Q: What is the target, and what does the starting design look like?

A: The target is the excreted virulence factor EspC (Type VII ESX diderm) from Micromonosporaceae, possibly just one domain of it. The binder is an 85-residue minibinder with two helices.

Target sequence: MGQPLRVNIPGLRALGGEVVGHGAALKRDVTAVVGQLAPGPGPGVAGWAAFAALGKAAAGWNDFLTGLGSRMEDTGGKIIDAANQYQATDERAGQRNQVRPR

Starting binder: DKEKKLFKKYFKLLQELMDIYKEYMELWRRLQNELNNIKNKNDDDDDDDDDDDDDLKKLEKAAEELVKEFKEADKQAAKLAKKVK

Here is the predicted structure of the unmutated complex.
Amino acid sequence: MGQPLRVNIPGLRALGGEVVGHGAALKRDVTAVVGQLAPGPGPGVAGWAAFAALGKAAAGWNDFLTGLGSRMEDTGGKIIDAANQYQATDERAGQRNQVRPR
Amino acid sequence: DKEKKLFKKYFKLLQELMDIYKEYMELWRRLQNELNNIKNKNDDDDDDDDDDDDDLKKLEKAAEELVKEFKEADKQAAKLAKKVK
């Protein structure tokens, strides 16, 4: 069962694409939820420590999850780049074989 | 009255953010497993493909850093959830 795997370029590219897509979706979902609540201009509420703490917590969650989504996009892009570089190297060798049928 | 409604909306917003985080953490953990599978099965230092190994090692490090950041995020999310209550 445990066959040694060689370079799995199509799987690596597919994984990278999924990572990028999930990172973008994470940022979209977080932004949509945060956008539903605009900080209200409530003079009496602005003085409440509990309201300020809730606002800081929401901002912290927003920054945190948005940063995670961006890092996922960056990592997924690097995975795609590596897969594309591997594929270009293999295609260059295959182009030499393409001069003949096959 | 409006302030109390804003408070309840903010609290619900925080709970929705935690739910979104949990969904994406589970998806990300499955993707991490696939990435680690590729690393473990392709990790042959005996091969003489130094240039190709360098790119794969960079992917490996990026995945390991992402795993560490997800673990840190999970701890911070749990702390934030307790503070809100």

Q: How does the binder sit on the target?

A: The prediction cannot place it with confidence. Every structure and every change in binding discussed here comes from a computer model's assessment, and none is measured. Each round makes replacements in the best binder so far, the current lead.

Q: The first round makes L6S, Y21A and I38P, all in helix 1. What happens?

A: The variant ranks lower, so the starting design remains the current lead. Neither has a reliable pose, leaving no contacts to explain the drop. In general, serine and alanine offer less hydrophobic surface than the residues they replace, and proline disrupts helices.

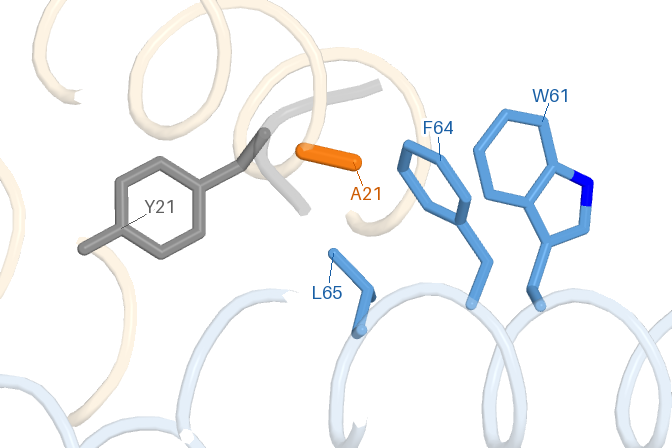
Y21A near target W61, F64 and L65, with the old binder laid onto the new pose; in close-ups the old side chain is gray, the new one orange and the target's residues blue. These views use one predicted model apiece and draw its polar contacts as dashes; the text goes by what most predictions agree on, which may be fewer bonds.

Q: What about Y10V, L13V, M18Q and I20L in the same helix?

A: Together they are predicted to be neutral, and are not kept. The binder's placement stays uncertain, so this says little about what each position prefers.

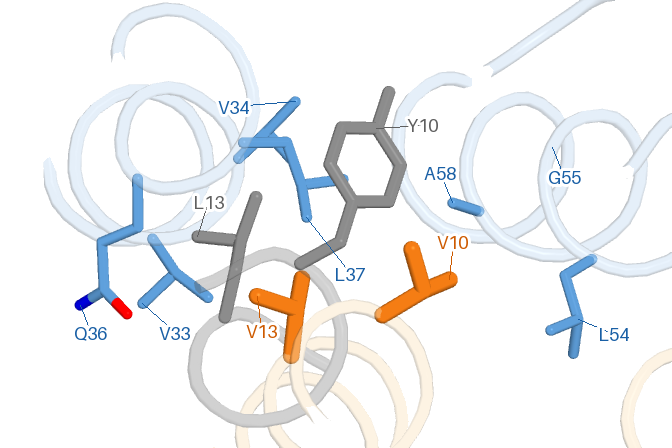
Y10V and L13V with target V33, L37 and L54 among the surrounding residues.

Q: And L17F and L31A in helix 1, with F70I in helix 2?

A: Predicted binding is improved, and this becomes the current lead. A confident pose appears. Binder F17 lies against target V30, V33, V34, A58, W61 and L65, a hydrophobic patch that plausibly welcomes a large nonpolar side chain. Binder A31 touches target L15, while I70 has no consistent partner. The credit cannot be divided among the three.

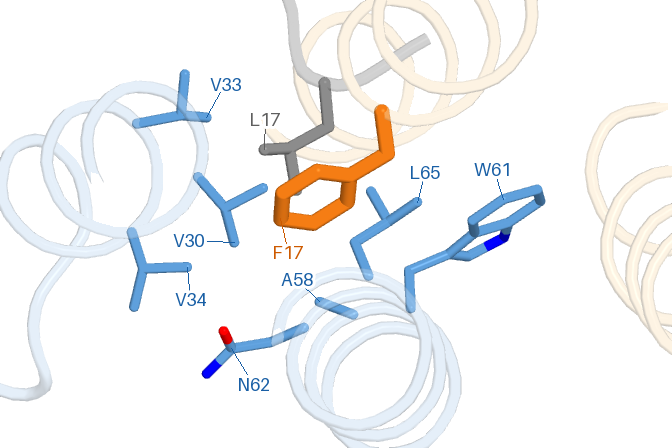
L17F among target V30, V33, V34, A58, W61, N62 and L65.

Q: How does L56I in helix 2 fare on its own?

A: It is predicted to be tolerated, with no real change, and the leucine stays. Binder L56 rests against target Y86, whereas isoleucine makes no lasting contact. That particular contact therefore seems to matter little at this stage.

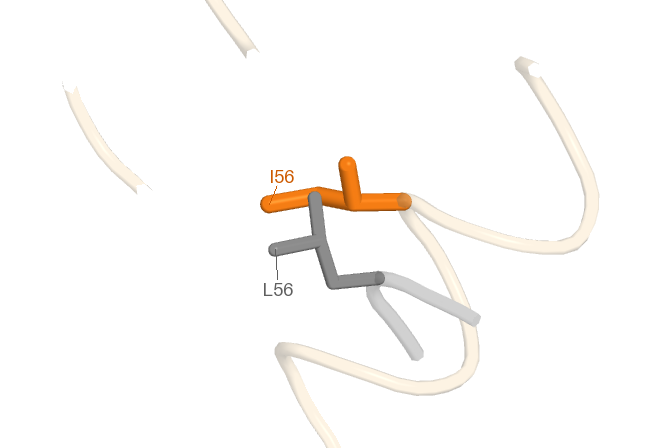
L56I, with the old binder laid onto the new pose and no target residue near enough to draw.

Q: What follows from E3V and I20N in helix 1, plus D55Y in helix 2?

A: The set is predicted to be severely damaging and is dropped. In the current lead, binder E3 touches target W48, I20 lies against target D29, and D55 grazes target Q85. The variant has no dependable pose. Making an interface isoleucine polar could be costly, as could the bulk of tyrosine, but neither is tested alone.

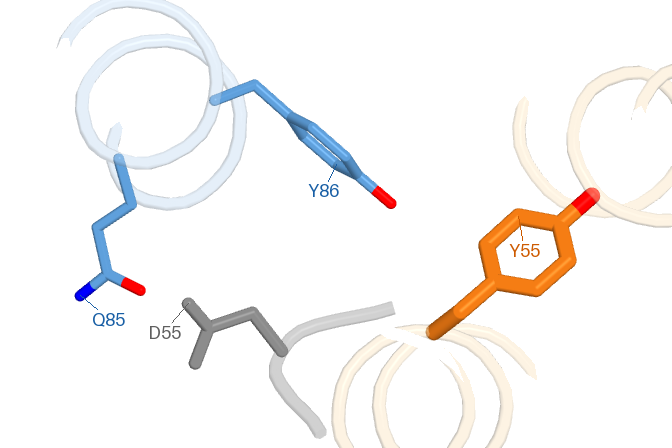
D55Y beside target Q85 and Y86, with the variant laid onto the earlier design's pose.

Q: What does D55N do by itself?

A: It ranks higher and is carried forward. Where the aspartate only brushed target Q85, asparagine packs against target Y86 and hydrogen-bonds to T89. The neutral amide is similar in size but can donate hydrogen bonds as well as accept them, and probably costs less to bury beside an aromatic ring. Elsewhere, binder F17 gains contact with target N62, and binder L59 with target L12.

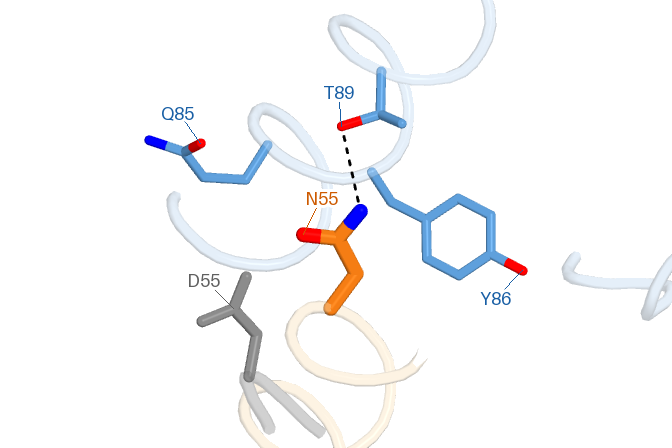
D55N with target Q85, Y86 and T89.

Q: Next come F7L and E16D in helix 1, with A73V and Q76V in helix 2. What is the result?

A: Predicted binding is sharply reduced, and the current lead stands. Binder F7 had been nestled against target A50, F51 and L54, and E16 against target V33. Binder A73 and Q76 both met target F64, with A73 also reaching L68. The variant can no longer be placed reliably. Losing the ring may matter, and aspartate and valine generally favor helices less than the residues they replace.

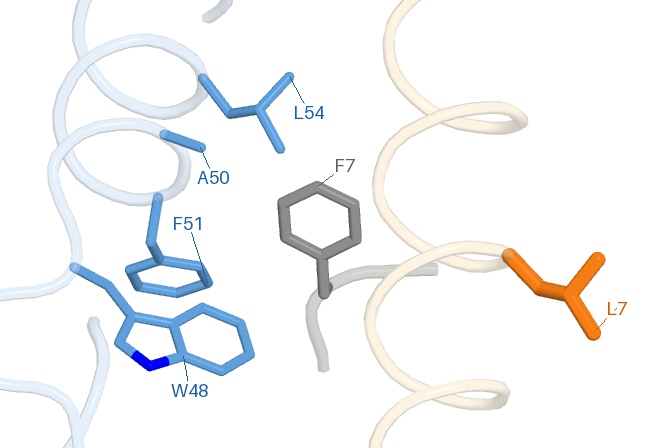
F7L near target W48, A50, F51 and L54, with the variant laid onto the earlier design's pose.

Q: How about Y21S, L27P and L35A in helix 1, and A62W in helix 2?

A: These are predicted to be strongly deleterious and are discarded. Binder Y21 covered target W61, F64, L65 and L68, while binder L27 met target H22, L35 met target L15, and A62 met target K78 and I79. No confident pose survives. Stripping away hydrophobic surface, putting proline inside a helix and crowding the interface with tryptophan are all possible causes.

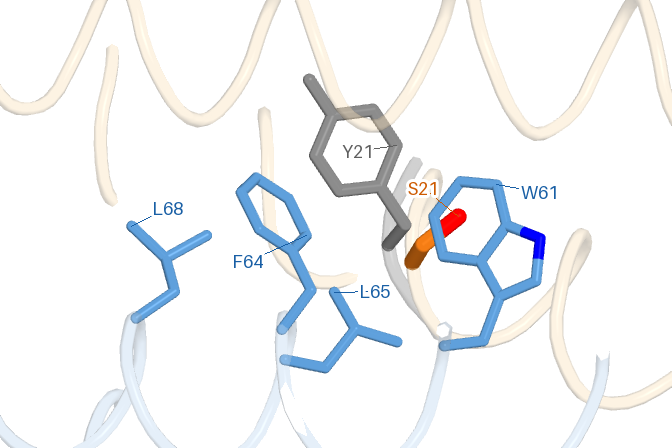
Y21S with target W61, F64, L65 and L68.

Q: And F7E, L14I and W28G in helix 1, together with A77S in helix 2?

A: The variant ranks far lower and is set aside. Its placement is uncertain. Before, binder F7 lay on the patch around target F51, and L14 on target A57 and A58. Binder W28 spanned target H22, L26, L68 and M72, and A77 faced target W61 and F64. These partners are mostly nonpolar, so a charge at binder position 7 or a missing side chain at 28 would probably suit them poorly.

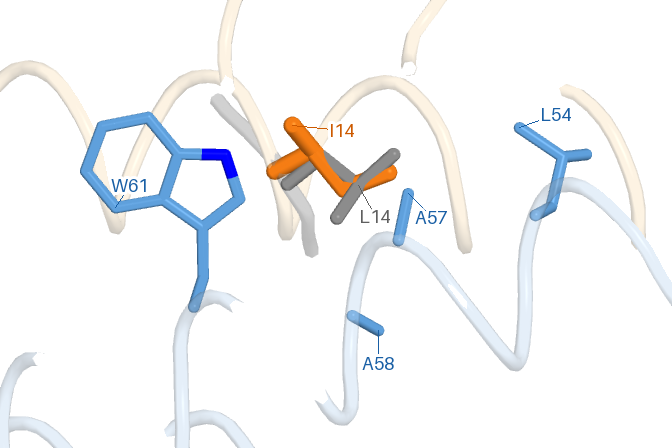
L14I with target L54, A57, A58 and W61.

Q: What is the effect of L80A alone, in helix 2?

A: Predicted binding is reduced, so the leucine is retained. It packs against target G60, W61 and F64, whereas alanine only skims target A50 in a shifted pose. Binder Y10 loses target F51, and binder Y21 and W28 lose target L68, although W28 picks up target T75. The leucine's reach appears to help hold the whole binder in position.

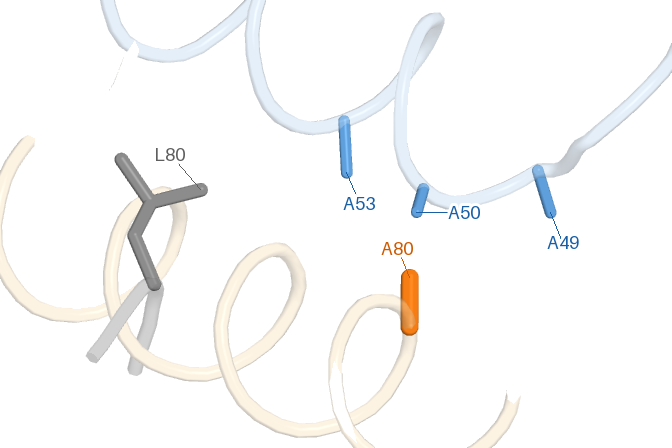
L80A near target A49, A50 and A53, with the old binder laid onto the new pose.

Q: What happens with E16K, I20L and Y21F in helix 1?

A: The combination is predicted to be highly damaging and is not adopted. Binder E16 touched target V33, I20 touched target D29 and V30, and Y21 lay on the patch around target W61. The variant has no trustworthy pose. Apart from the charge reversal these are mild changes, and the contacts do not explain so large a fall.

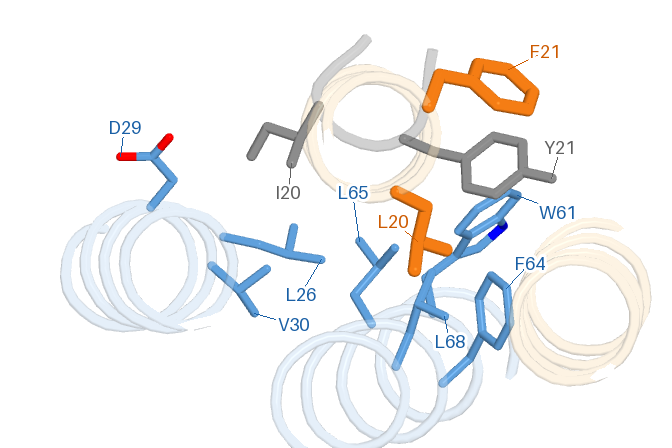
Y21F and I20L near target D29, V30, W61, F64 and L65, with the variant laid onto the earlier design's pose.

Q: And L13V, F17L, Y21F and D45Q, also in helix 1?

A: This set is predicted to be advantageous and becomes the current lead. Binder V13 keeps the leucine's contacts with target V33 and L37. Position 17, leucine again, gives up target A58 and N62 but retains V33, V34, W61 and L65 and reaches V30. Binder F21 has the same partners as the tyrosine, suggesting that the hydroxyl is dispensable.

Binder Q45 grazes target R6, where the aspartate had no stable contact. Elsewhere, binder I20 gains target V33, binder L35 gains target I79, and binder D51 forms a salt bridge with target R92. No single replacement can claim the gain.

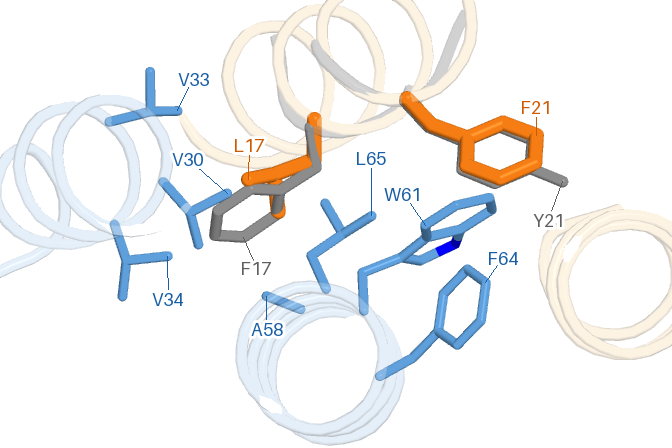
F17L and Y21F with target V30, V33, V34, W61, F64 and L65.

Q: What does E34P do in helix 1?

A: It is predicted to be deleterious, and the glutamate stays. Both side chains touch target L15, but binder K58 loses its contact with target Q85. Proline cannot donate a backbone hydrogen bond, so the likely cost is a disturbed helix.

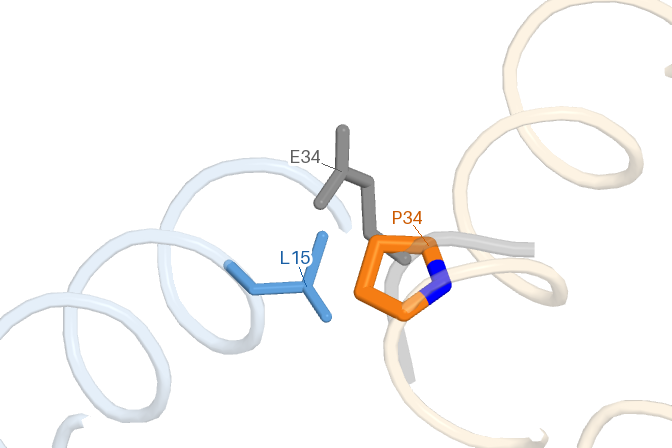
E34P beside target L15.

Q: How do E16K and I20L in helix 1 fare with A62I and K83M in helix 2?

A: The variant ranks higher and takes over as the current lead. Binder K16, like the glutamate, touches target V33 and hydrogen-bonds to Q36. Binder L20 keeps target D29 and V30 but loses V33, and I62 offers more nonpolar surface to the alanine's partners, target K78 and I79. Binder M83 settles against target K56 and A57, where lysine had no steady partner, perhaps because it is uncharged.

Meanwhile binder E3 gains target W48, Y10 loses target G55, and W28 trades target V19 and H22 for R71. E16K, I20L and Y21F are now all in the current lead, so their earlier poor showing evidently depends on the surrounding sequence.

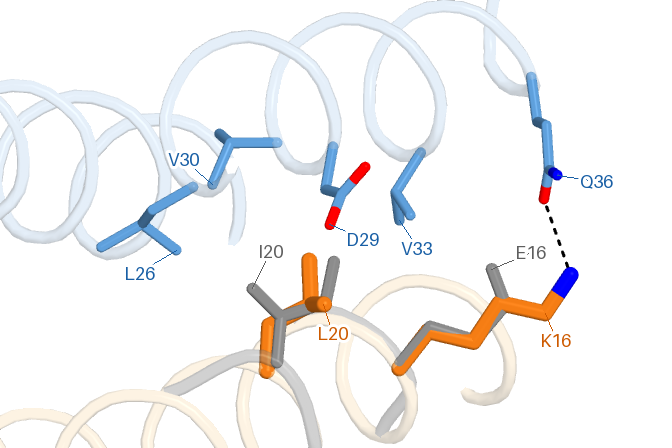
I20L and E16K with target L26, D29, V30, V33 and Q36.

Q: What about M18Q and N42L in helix 1?

A: The pair is predicted to be beneficial, and both are kept. Binder Q18 touches target W61 as the methionine did. At position 42, asparagine met target V7, while leucine packs against target L5, N8 and Y86. That added hydrophobic contact is a plausible source of the gain, though it is not isolated. Binder K41 also gains target N8, while N55 loses target Q85 and L56 loses a backbone hydrogen bond to target Y86.

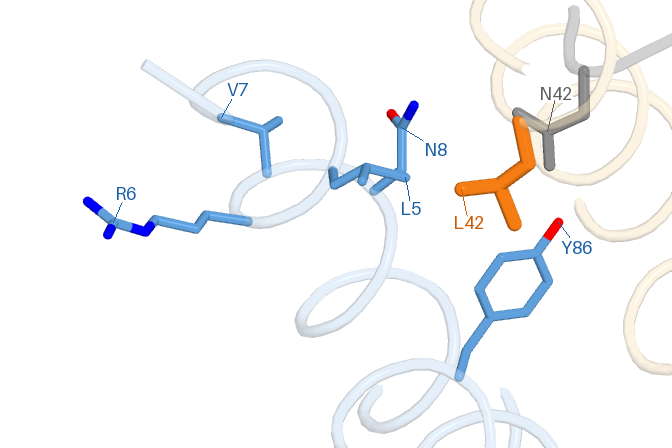
N42L with target L5, R6, V7, N8 and Y86.

Q: And E3W, F7W and L14A in helix 1, with L59M in helix 2?

A: Predicted binding is greatly reduced, and the current lead is unchanged. Binder W3 packs on target F51, which the glutamate only grazed, and M59 keeps target L12 and Y86. However, W7 merely brushes target F51 and L54, where phenylalanine fitted against both as well as W48 and A50. Binder A14 loses the leucine's hold on target A57 and A58. Binder L6 also loses target P41, and F11 loses target L54. This end of the helix seems to need closely matched side-chain sizes.

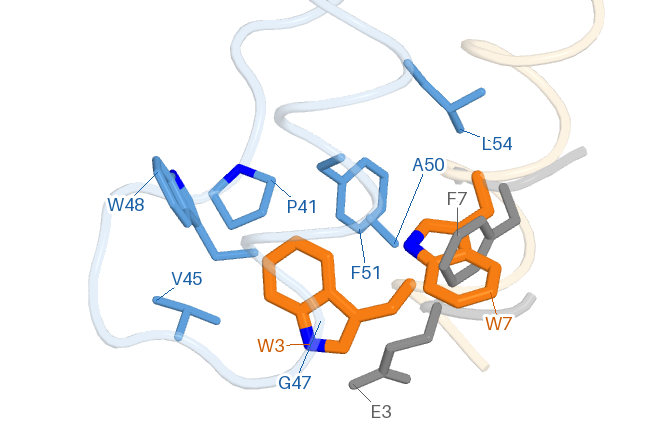
F7W and E3W near target V45, W48, A50, F51 and L54.

Q: What comes of L35F in helix 1, plus D52E, L59Y and I62L in helix 2?

A: The variant ranks much lower and is not kept. Binder position 35 moves from target L15 to L12. Binder E52 hydrogen-bonds to target Y86, which the aspartate only brushed. Binder Y59 retains target L12 and Y86 and adds packing and a hydrogen bond to the backbone of target A82, while L62 keeps target K78 and I79.

Elsewhere, binder L17 loses target V30, K41 loses target N8, and binder E34 is no longer near the like-charged target E18. The contacts do not clearly explain the drop, though two new rings beside target L12 may crowd it.

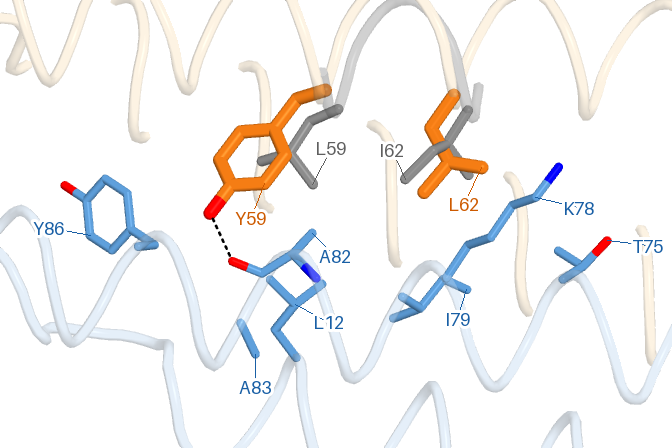
L59Y and I62L with target L12, K78, I79, A82 and Y86.

Q: Which design is best overall?

A: The one produced by adding M18Q and N42L. It ranks far above the start and has a confident predicted interface. It also carries L13V, E16K, I20L, Y21F, L31A, D45Q, D55N, A62I, F70I and K83M, with position 17 back at leucine.

Final binder: DKEKKLFKKYFKVLQKLQDLFKEYMELWRRAQNELNNIKNKLDDQDDDDDDDDDNLKKLEKIAEELVKEIKEADKQAAKLAKMVK

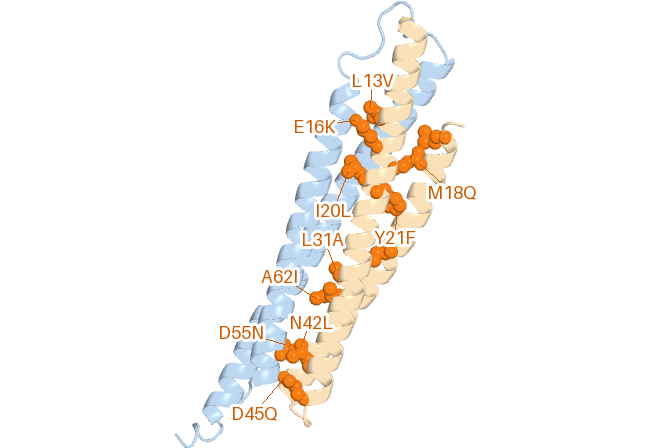
The whole final complex, with the target pale blue, the binder pale orange and side chains that differ from the start as orange spheres.

Q: What does this target want from a binder?

A: The predictions favor a long hydrophobic face spread over both helices. Binder F7, Y10 and L14 cover the target surface from F51 to A58. Leucine or phenylalanine at binder position 17, an aromatic ring at 21, W28 and L80 line the patch around target W61, F64, L65 and L68. Further along, binder L42 and L59 provide aliphatic packing around target L5, L12 and Y86.

At the edges, the predictions favor a small neutral amide at binder position 55, hydrogen-bonding to target T89. The best design also has salt bridges from binder D51 to target R92 and from binder E65 to target K78.

The clearest things to avoid are shortening binder L80 and putting proline into a helix, as at position 34. Replacing F7 or L14, shrinking positions 21 or 28, and adding rings at 35, 59 or 62 also look unfavorable, although that evidence comes only from grouped replacements.